A nanobody against a glycine cleavage system repressor

An isoleucine on a beta strand, its greasy side chain surrounded by charged neighbors, is the most distinctive residue of this site. It belongs to the target, a glycine cleavage system transcriptional repressor from Oceanospirillaceae, possibly one domain of the full protein. Every structure and outcome here is computed, and none has been measured.

Target sequence: MNTVVISFIADDKPGLVNLISTTVSQHDGNWLESSLSHLAGKFAGVVVVQISAEKAEALIGSLKALSDKGIRLNAEIASSGATEVEYRAATLDLIGHDKPGIVRDISNTLAQMGVNLAKLTTEITPGSMSSELLFKAQGQLQIPTTTDIHDLQDAIERLASDLMVDIEIE

Starting nanobody: EVQLVESGGGLVQAGGSLRLSCAASGSISIMYYSRWYRQAPGKQRELVASINKRGRTIYVDSVKGRFTISRDNAENTLYLQMNSLKPEDTAVYYCWDMPSLTSADDYWGQGTQVTVSS

Predicted complex (target, then binder):
Amino acid sequence: MNTVVISFIADDKPGLVNLISTTVSQHDGNWLESSLSHLAGKFAGVVVVQISAEKAEALIGSLKALSDKGIRLNAEIASSGATEVEYRAATLDLIGHDKPGIVRDISNTLAQMGVNLAKLTTEITPGSMSSELLFKAQGQLQIPTTTDIHDLQDAIERLASDLMVDIEIE
Amino acid sequence: EVQLVESGGGLVQAGGSLRLSCAASGSISIMYYSRWYRQAPGKQRELVASINKRGRTIYVDSVKGRFTISRDNAENTLYLQMNSLKPEDTAVYYCWDMPSLTSADDYWGQGTQVTVSS
């Protein structure tokens, strides 16, 4: 069995998921994890499919042919050579007024400490009585067991103060 | 019907102290992400201090060492202790609260006037 990772983007319209899922099913693939969203008039995301090794290339070919229907899509067979680094799972929550550089500064701090940001969702919402927008972020972290949690907390607190945002790691 | 009500403002001499309170009423049982803002005449509203759900605090540089934000969960009340007040601290002070990250709404108080005379 092979794992195929699919990414796509299209103009948002009805039936996009059906078209992709039907193609997967026609090759006897099994739709596993996915993350899909409507953002800025586009529909885009990633899908993980499990499929037999002998059918994987035919599936990839059929998926890429969906470009004729306006779906820009990439598909790759996933590698099994993952690192064996032990991790501790944690969540990151952030809220504050929107400004440039929040994601850059968070991701840079995490990367410098070897912390993997495995999932990140962000959104911008209007404040109820403010002319400024609120930035909200939720992330899933993989913290190496060799990382001192107190050092991570200290770095996050410094980052929160510099950005004037509230950050929590749990 | 959530309401935030500030109190404790007033007129004070430079170098003096005031303690602002913000009481939450209605369906809010615990304040989570809480802040004090201020707005001087003719200026934009600015952050003064924040306290997160774990009690960690952030202060704007101009008030560090002089102001202390705190929260009493049993009384569902946010505080701002203001020491060594300066004329530049003159403003309407507003409290703000977001009950959770997934909340649809944030909440503002109506404000309390602080006037620091030279």

Numbering runs sequentially along each chain, with no antibody scheme. In the starting model, the nanobody's Y33 and M98 rest on that isoleucine, the target's I95. CDR2 faces the acidic E157, D166 and E168, while CDR3 runs past K136 to the loop at S128. Substitutions are always in the nanobody, and the residues they contact are the target's. Each variant is built on the running best, initially the starting design, and compared with it.

1. What does S29→A/I58→N/M98→L/L101→P do? It ranks far lower. S29 has no steady partner, but I58 lies against A160, S161 and M164, M98 covers I95 and K136, and L101 makes a backbone hydrogen bond to K136. The variant cannot be placed reliably on the target, so no single substitution can be blamed.

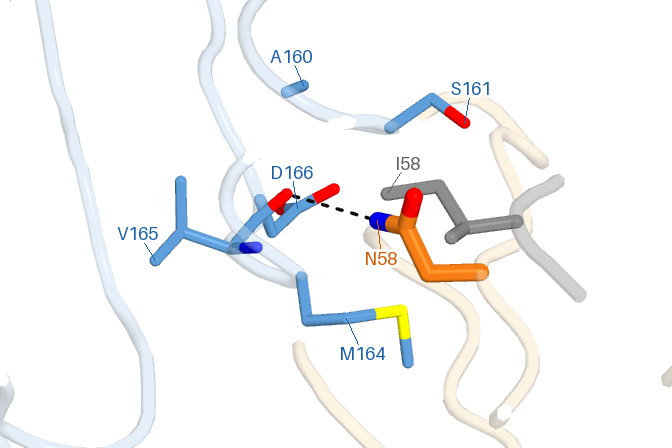
I58→N near the target's A160, S161 and M164, with the old side chain in gray, the new one in orange and target residues in blue. Throughout, dashed lines are the polar contacts of just the one model drawn; the text goes by what most predictions agree on, which may be fewer bonds.

2. How does R54→K/Y59→F/M98→W/L101→F fare? Predicted affinity is about the same, and the starting design stays. K54 keeps a positive charge by E168 and also pairs with E170, while position 59 has no steady contact either way. The larger W98 adds T125 and L134, but F101 gives up I95 and Q138, and the nanobody's R35 and S50 lose their bonds to D166. Gains and losses may cancel.

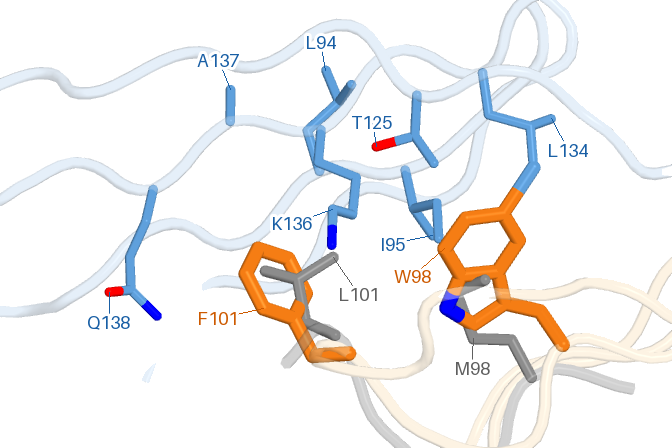
L101→F and M98→W beside the target's I95, T125, L134 and K136.

3. What about R35→N/L101→D/S103→R/D106→E? This is predicted to be very harmful, and no dependable bound structure emerges. The variant removes R35's salt bridge to D166, puts an acid near the acidic D93, and alters residues that hydrogen-bond to K136 and S128. Any of these could contribute.

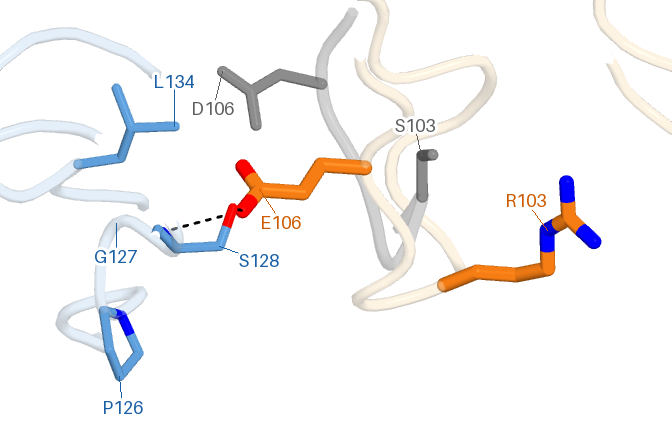
D106→E and S103→R near the target's G127, S128 and L134.

4. Does R54→S/L101→I change the picture? It ranks higher and becomes the running best. S54 replaces a salt bridge to E168 with side-chain and backbone hydrogen bonds, suggesting that a short polar residue can serve this acid. I101 trades I95 for L94 and keeps the backbone bond to K136. The two share the credit.

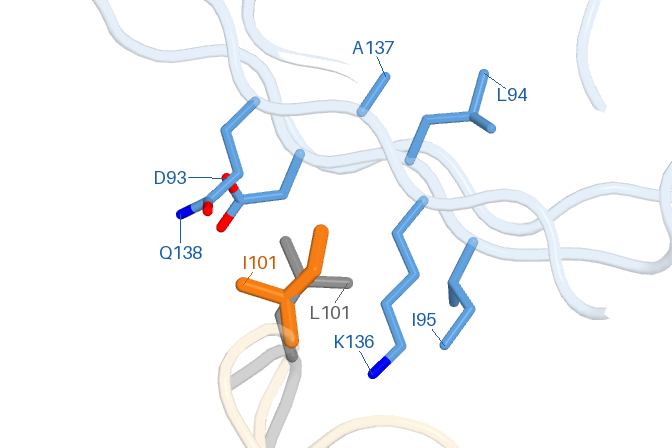
L101→I among the target's D93, L94, I95, K136 and Q138.

5. What follows from I58→N/I101→P? Predicted affinity is lower, so variant 4 stands. N58 finds the backbone of V165 but leaves A160 and M164. P101 touches only D93 and loses the bond to K136, and the nanobody's W96 comes off L134. New bonds from its Y32 and Y33 to D93 apparently do not repay the lost packing.

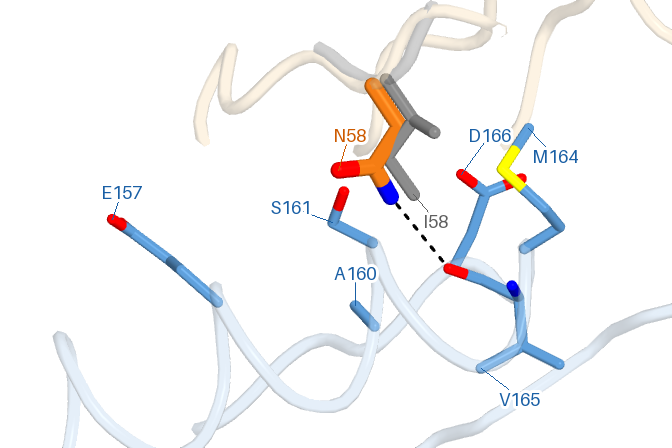
I58→N beside the target's A160, S161, M164 and V165.

6. How does the calculation treat Y33→F/N52→V/I58→N/T102→F? It favors this variant, which becomes the running best in a shifted pose. F33 adds D93 and M164 to its contacts with I95 and D166. V52 exchanges hydrogen bonds for packing along M164, V165 and D166, and N58 bonds to E157. Where T102 merely grazes Q138, F102 spreads over T121, E123, K136 and Q138. Broader nonpolar coverage plausibly outweighs the lost salt bridge from R35 to D166, though no substitution is isolated.

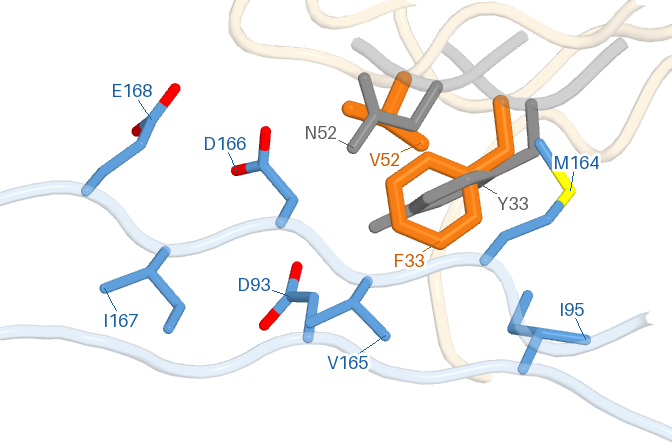
Y33→F and N52→V against the target's I95, M164, V165 and D166.

7. What comes of M98→W/F102→N? It is predicted to impair binding severely and is dropped. W98 reaches beyond I95 to T125, L134 and K136, while N102 retains only a faint touch on K136. Tryptophan makes the same contacts in variant 2 with no net penalty, so losing the phenylalanine's broad face is the likelier cause.

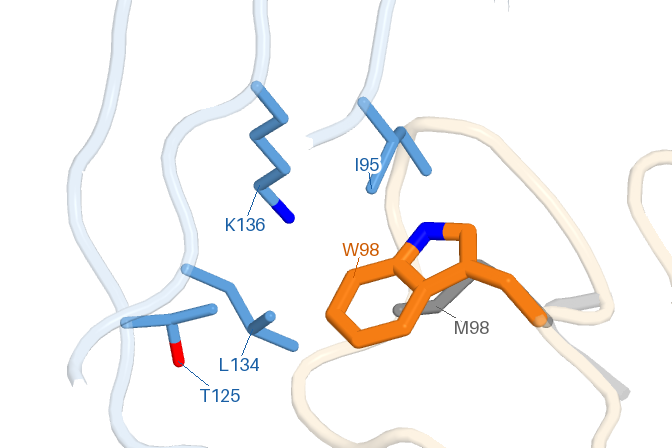
M98→W near the target's I95, T125, L134 and K136.

8. Where does R56→K/S103→R/D106→T land? It ranks below variant 6, and the pose moves. R56 bridges to both D154 and E157, whereas K56 holds only E157. R103 loses serine's backbone bond to K136, and T106 loses aspartate's bonds to S128. Loosening polar anchors in both CDR2 and CDR3 probably explains the decline.

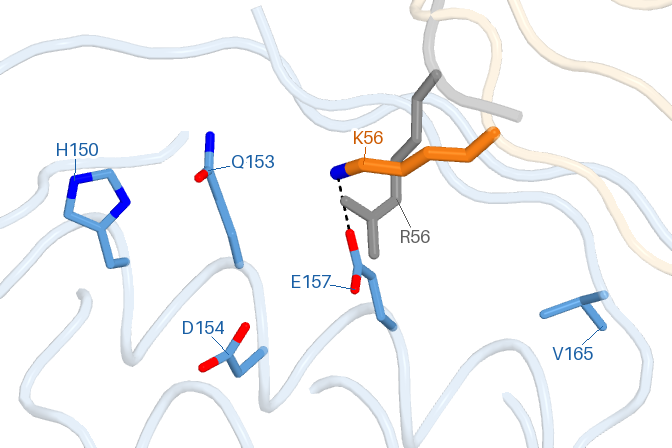
R56→K by the target's Q153, D154 and E157.

9. And Y32→W/R56→G? The calculation strongly disfavors it. Tryptophan lacks the hydroxyl with which Y32 can bond to D93, and it hardly reaches that residue. Glycine abandons R56's packing on Q153 and its salt bridges to D154 and E157. Both substitutions leave target acids without a partner, a likely reason for the fall.

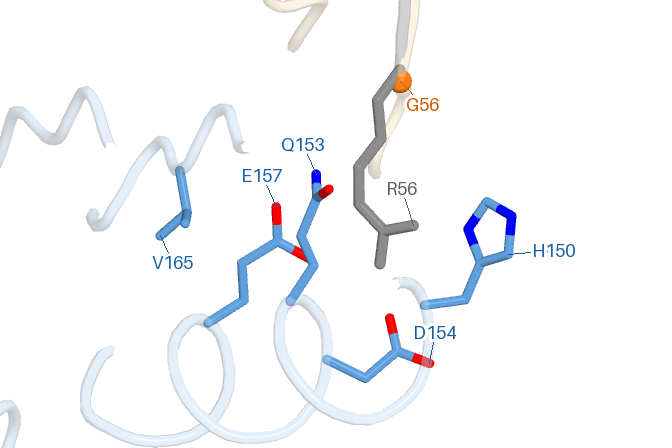
R56→G facing the target's Q153, D154 and E157.

10. What is the effect of Y32→K/V52→T/I101→P? It is predicted to be harmful, leaving variant 6 in place. K32 forms salt bridges to D93 and D166, a sensible charge match, and P101 swaps Q138 for D93. However, T52 keeps only M164 of valine's contacts, and the neighboring K53 and S54 let go of E168 and D166, respectively. A looser CDR2 may be the cost.

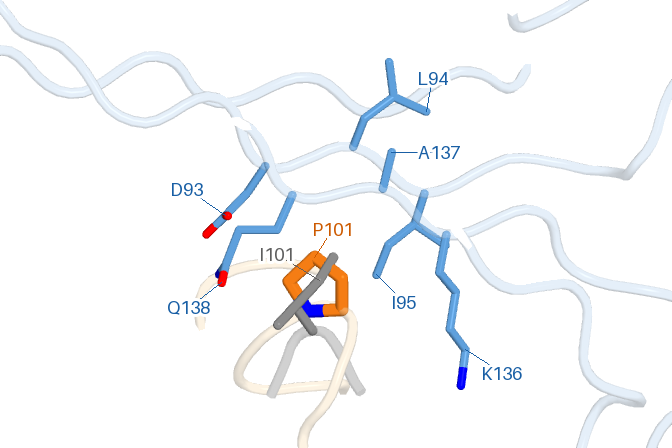
I101→P beside the target's D93, I95, A137 and Q138.

11. How does V52→T/I101→P do with Y32 left alone? It also ranks lower than variant 6. T52 gains a hydrogen bond to D166 but loses V165, and P101 keeps only Q138. The nanobody's F102 also slips off K136. The pair thus falls short without the lysine, although the roles of threonine and proline remain entangled.

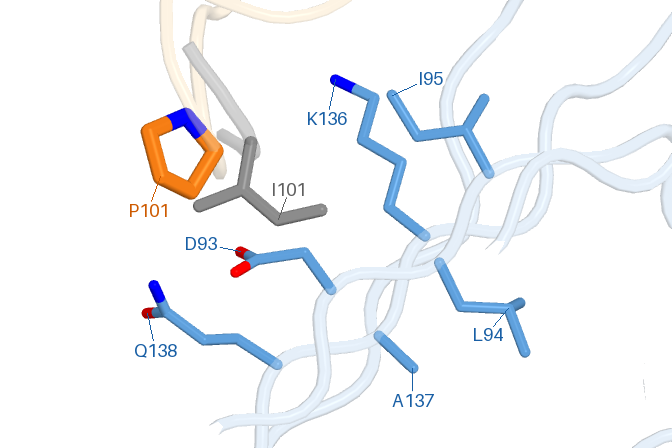
I101→P near the target's I95, A137 and Q138.

12. What happens with F33→Y/R56→F/M98→Q/I101→T? Predicted affinity drops, and the variant is set aside. In a shifted pose, Y33 bonds to the backbone of L94 and T101 to D93. But T101 leaves I95, Q98 only skims it, and the uncharged F56 lies on E157 with no salt bridge. Nonpolar cover and charge pairing both seem to suffer.

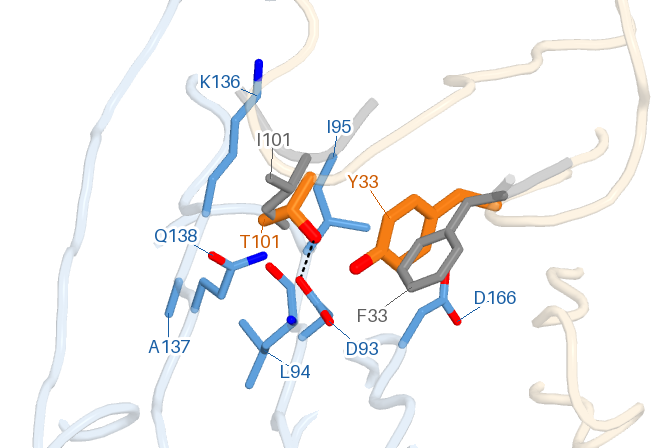
F33→Y and I101→T around the target's D93, L94, I95 and K136.

13. Does Y32→R/D106→S make a difference? It is disfavored by the calculation, so variant 6 continues. R32 turns a hydrogen bond with D93 into a salt bridge, which looks suitable. S106, however, loses aspartate's hydrogen bonds and scarcely meets S128. The echo of variant 8 points to position 106, without proving it responsible.

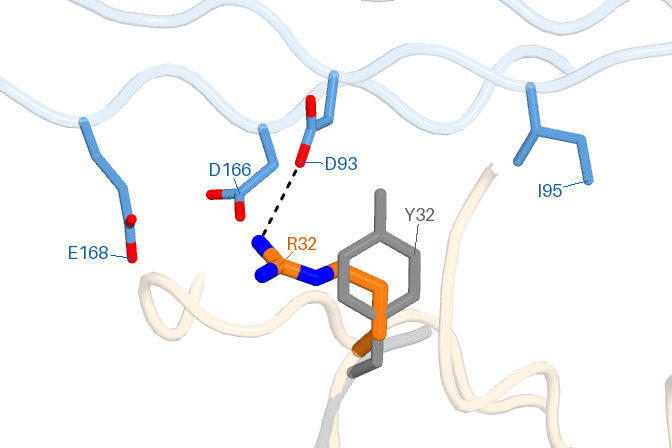
Y32→R beside the target's D93, D166 and E168.

14. What does Y32→K/M98→L/I101→P bring? It is predicted to improve binding and takes over as the running best. K32 pairs with D93 and packs against E168, L98 stays on I95, and P101 sits on D93 and A137 with a backbone bond to K136. The pose shifts, letting the nanobody's R35 bridge to E132 and D166 and its Y37 bond to E132. Variant 10 also carries K32 and P101, so having V52, L98 or both appears to matter.

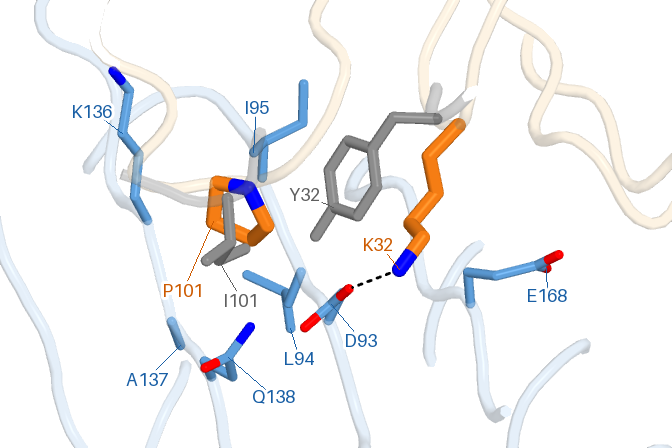
I101→P and Y32→K near the target's D93, K136, A137 and E168.

15. How does Y59→F/L98→I compare? It is predicted to be harmless but no help, and it is not kept. Either ring at 59 only brushes M164. I98 and the nanobody's W96 both draw back from I95, perhaps offset by new packing of Y37 on S130 and P101 on K136.

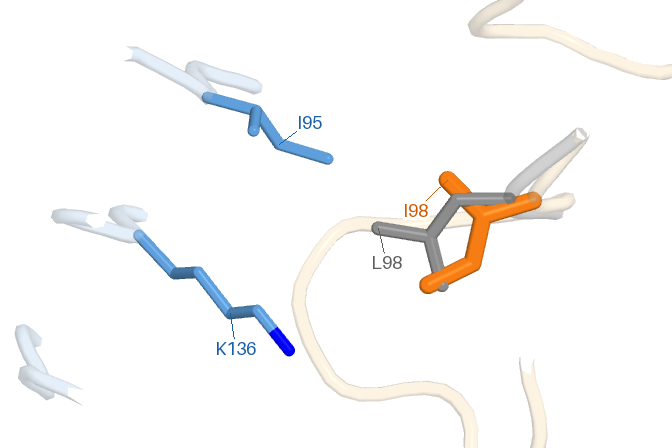
L98→I next to the target's I95 and K136.

Variant 14 is the best overall, ranking far above the start with a confidently modelled interface. It combines Y32→K/Y33→F/N52→V/R54→S/I58→N/M98→L/L101→P/T102→F.

Final nanobody: EVQLVESGGGLVQAGGSLRLSCAASGSISIMKFSRWYRQAPGKQRELVASIVKSGRTNYVDSVKGRFTISRDNAENTLYLQMNSLKPEDTAVYYCWDLPSPFSADDYWGQGTQVTVSS

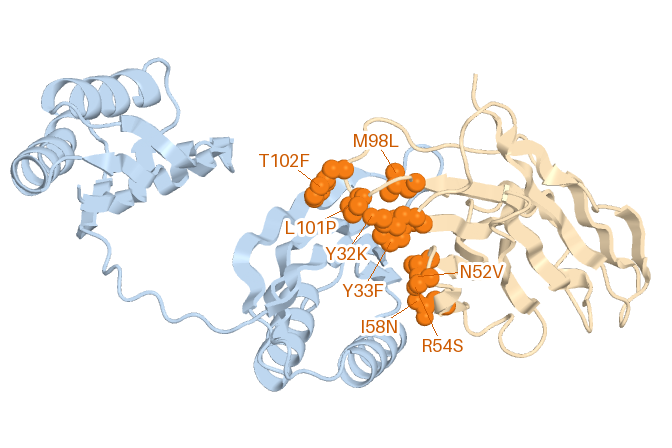
The final complex, with the target in pale blue, the nanobody in pale orange and side chains that differ from the start as orange spheres.

What does this target want? The predictions favor nonpolar cover for its strands: the nanobody's F33, W96 and L98 over I95, V52 along D166 and E168, and a large aromatic at 102 across T121, E123, K136 and Q138. For the surrounding acids they favor positive charges or hydrogen-bond donors, with K32 at D93, R35 at E132 and D166, S54 at E168, and R56 near E157 and E168. They also favor keeping D106 bonded to S128.

Proline at 101 and asparagine at 58 depend on context, appearing in both higher- and lower-ranking variants. The calculations argue against replacing R56 or D106, shrinking F102, or putting polar side chains at 52 and 98. Because substitutions always come in groups, each of these preferences is an inference.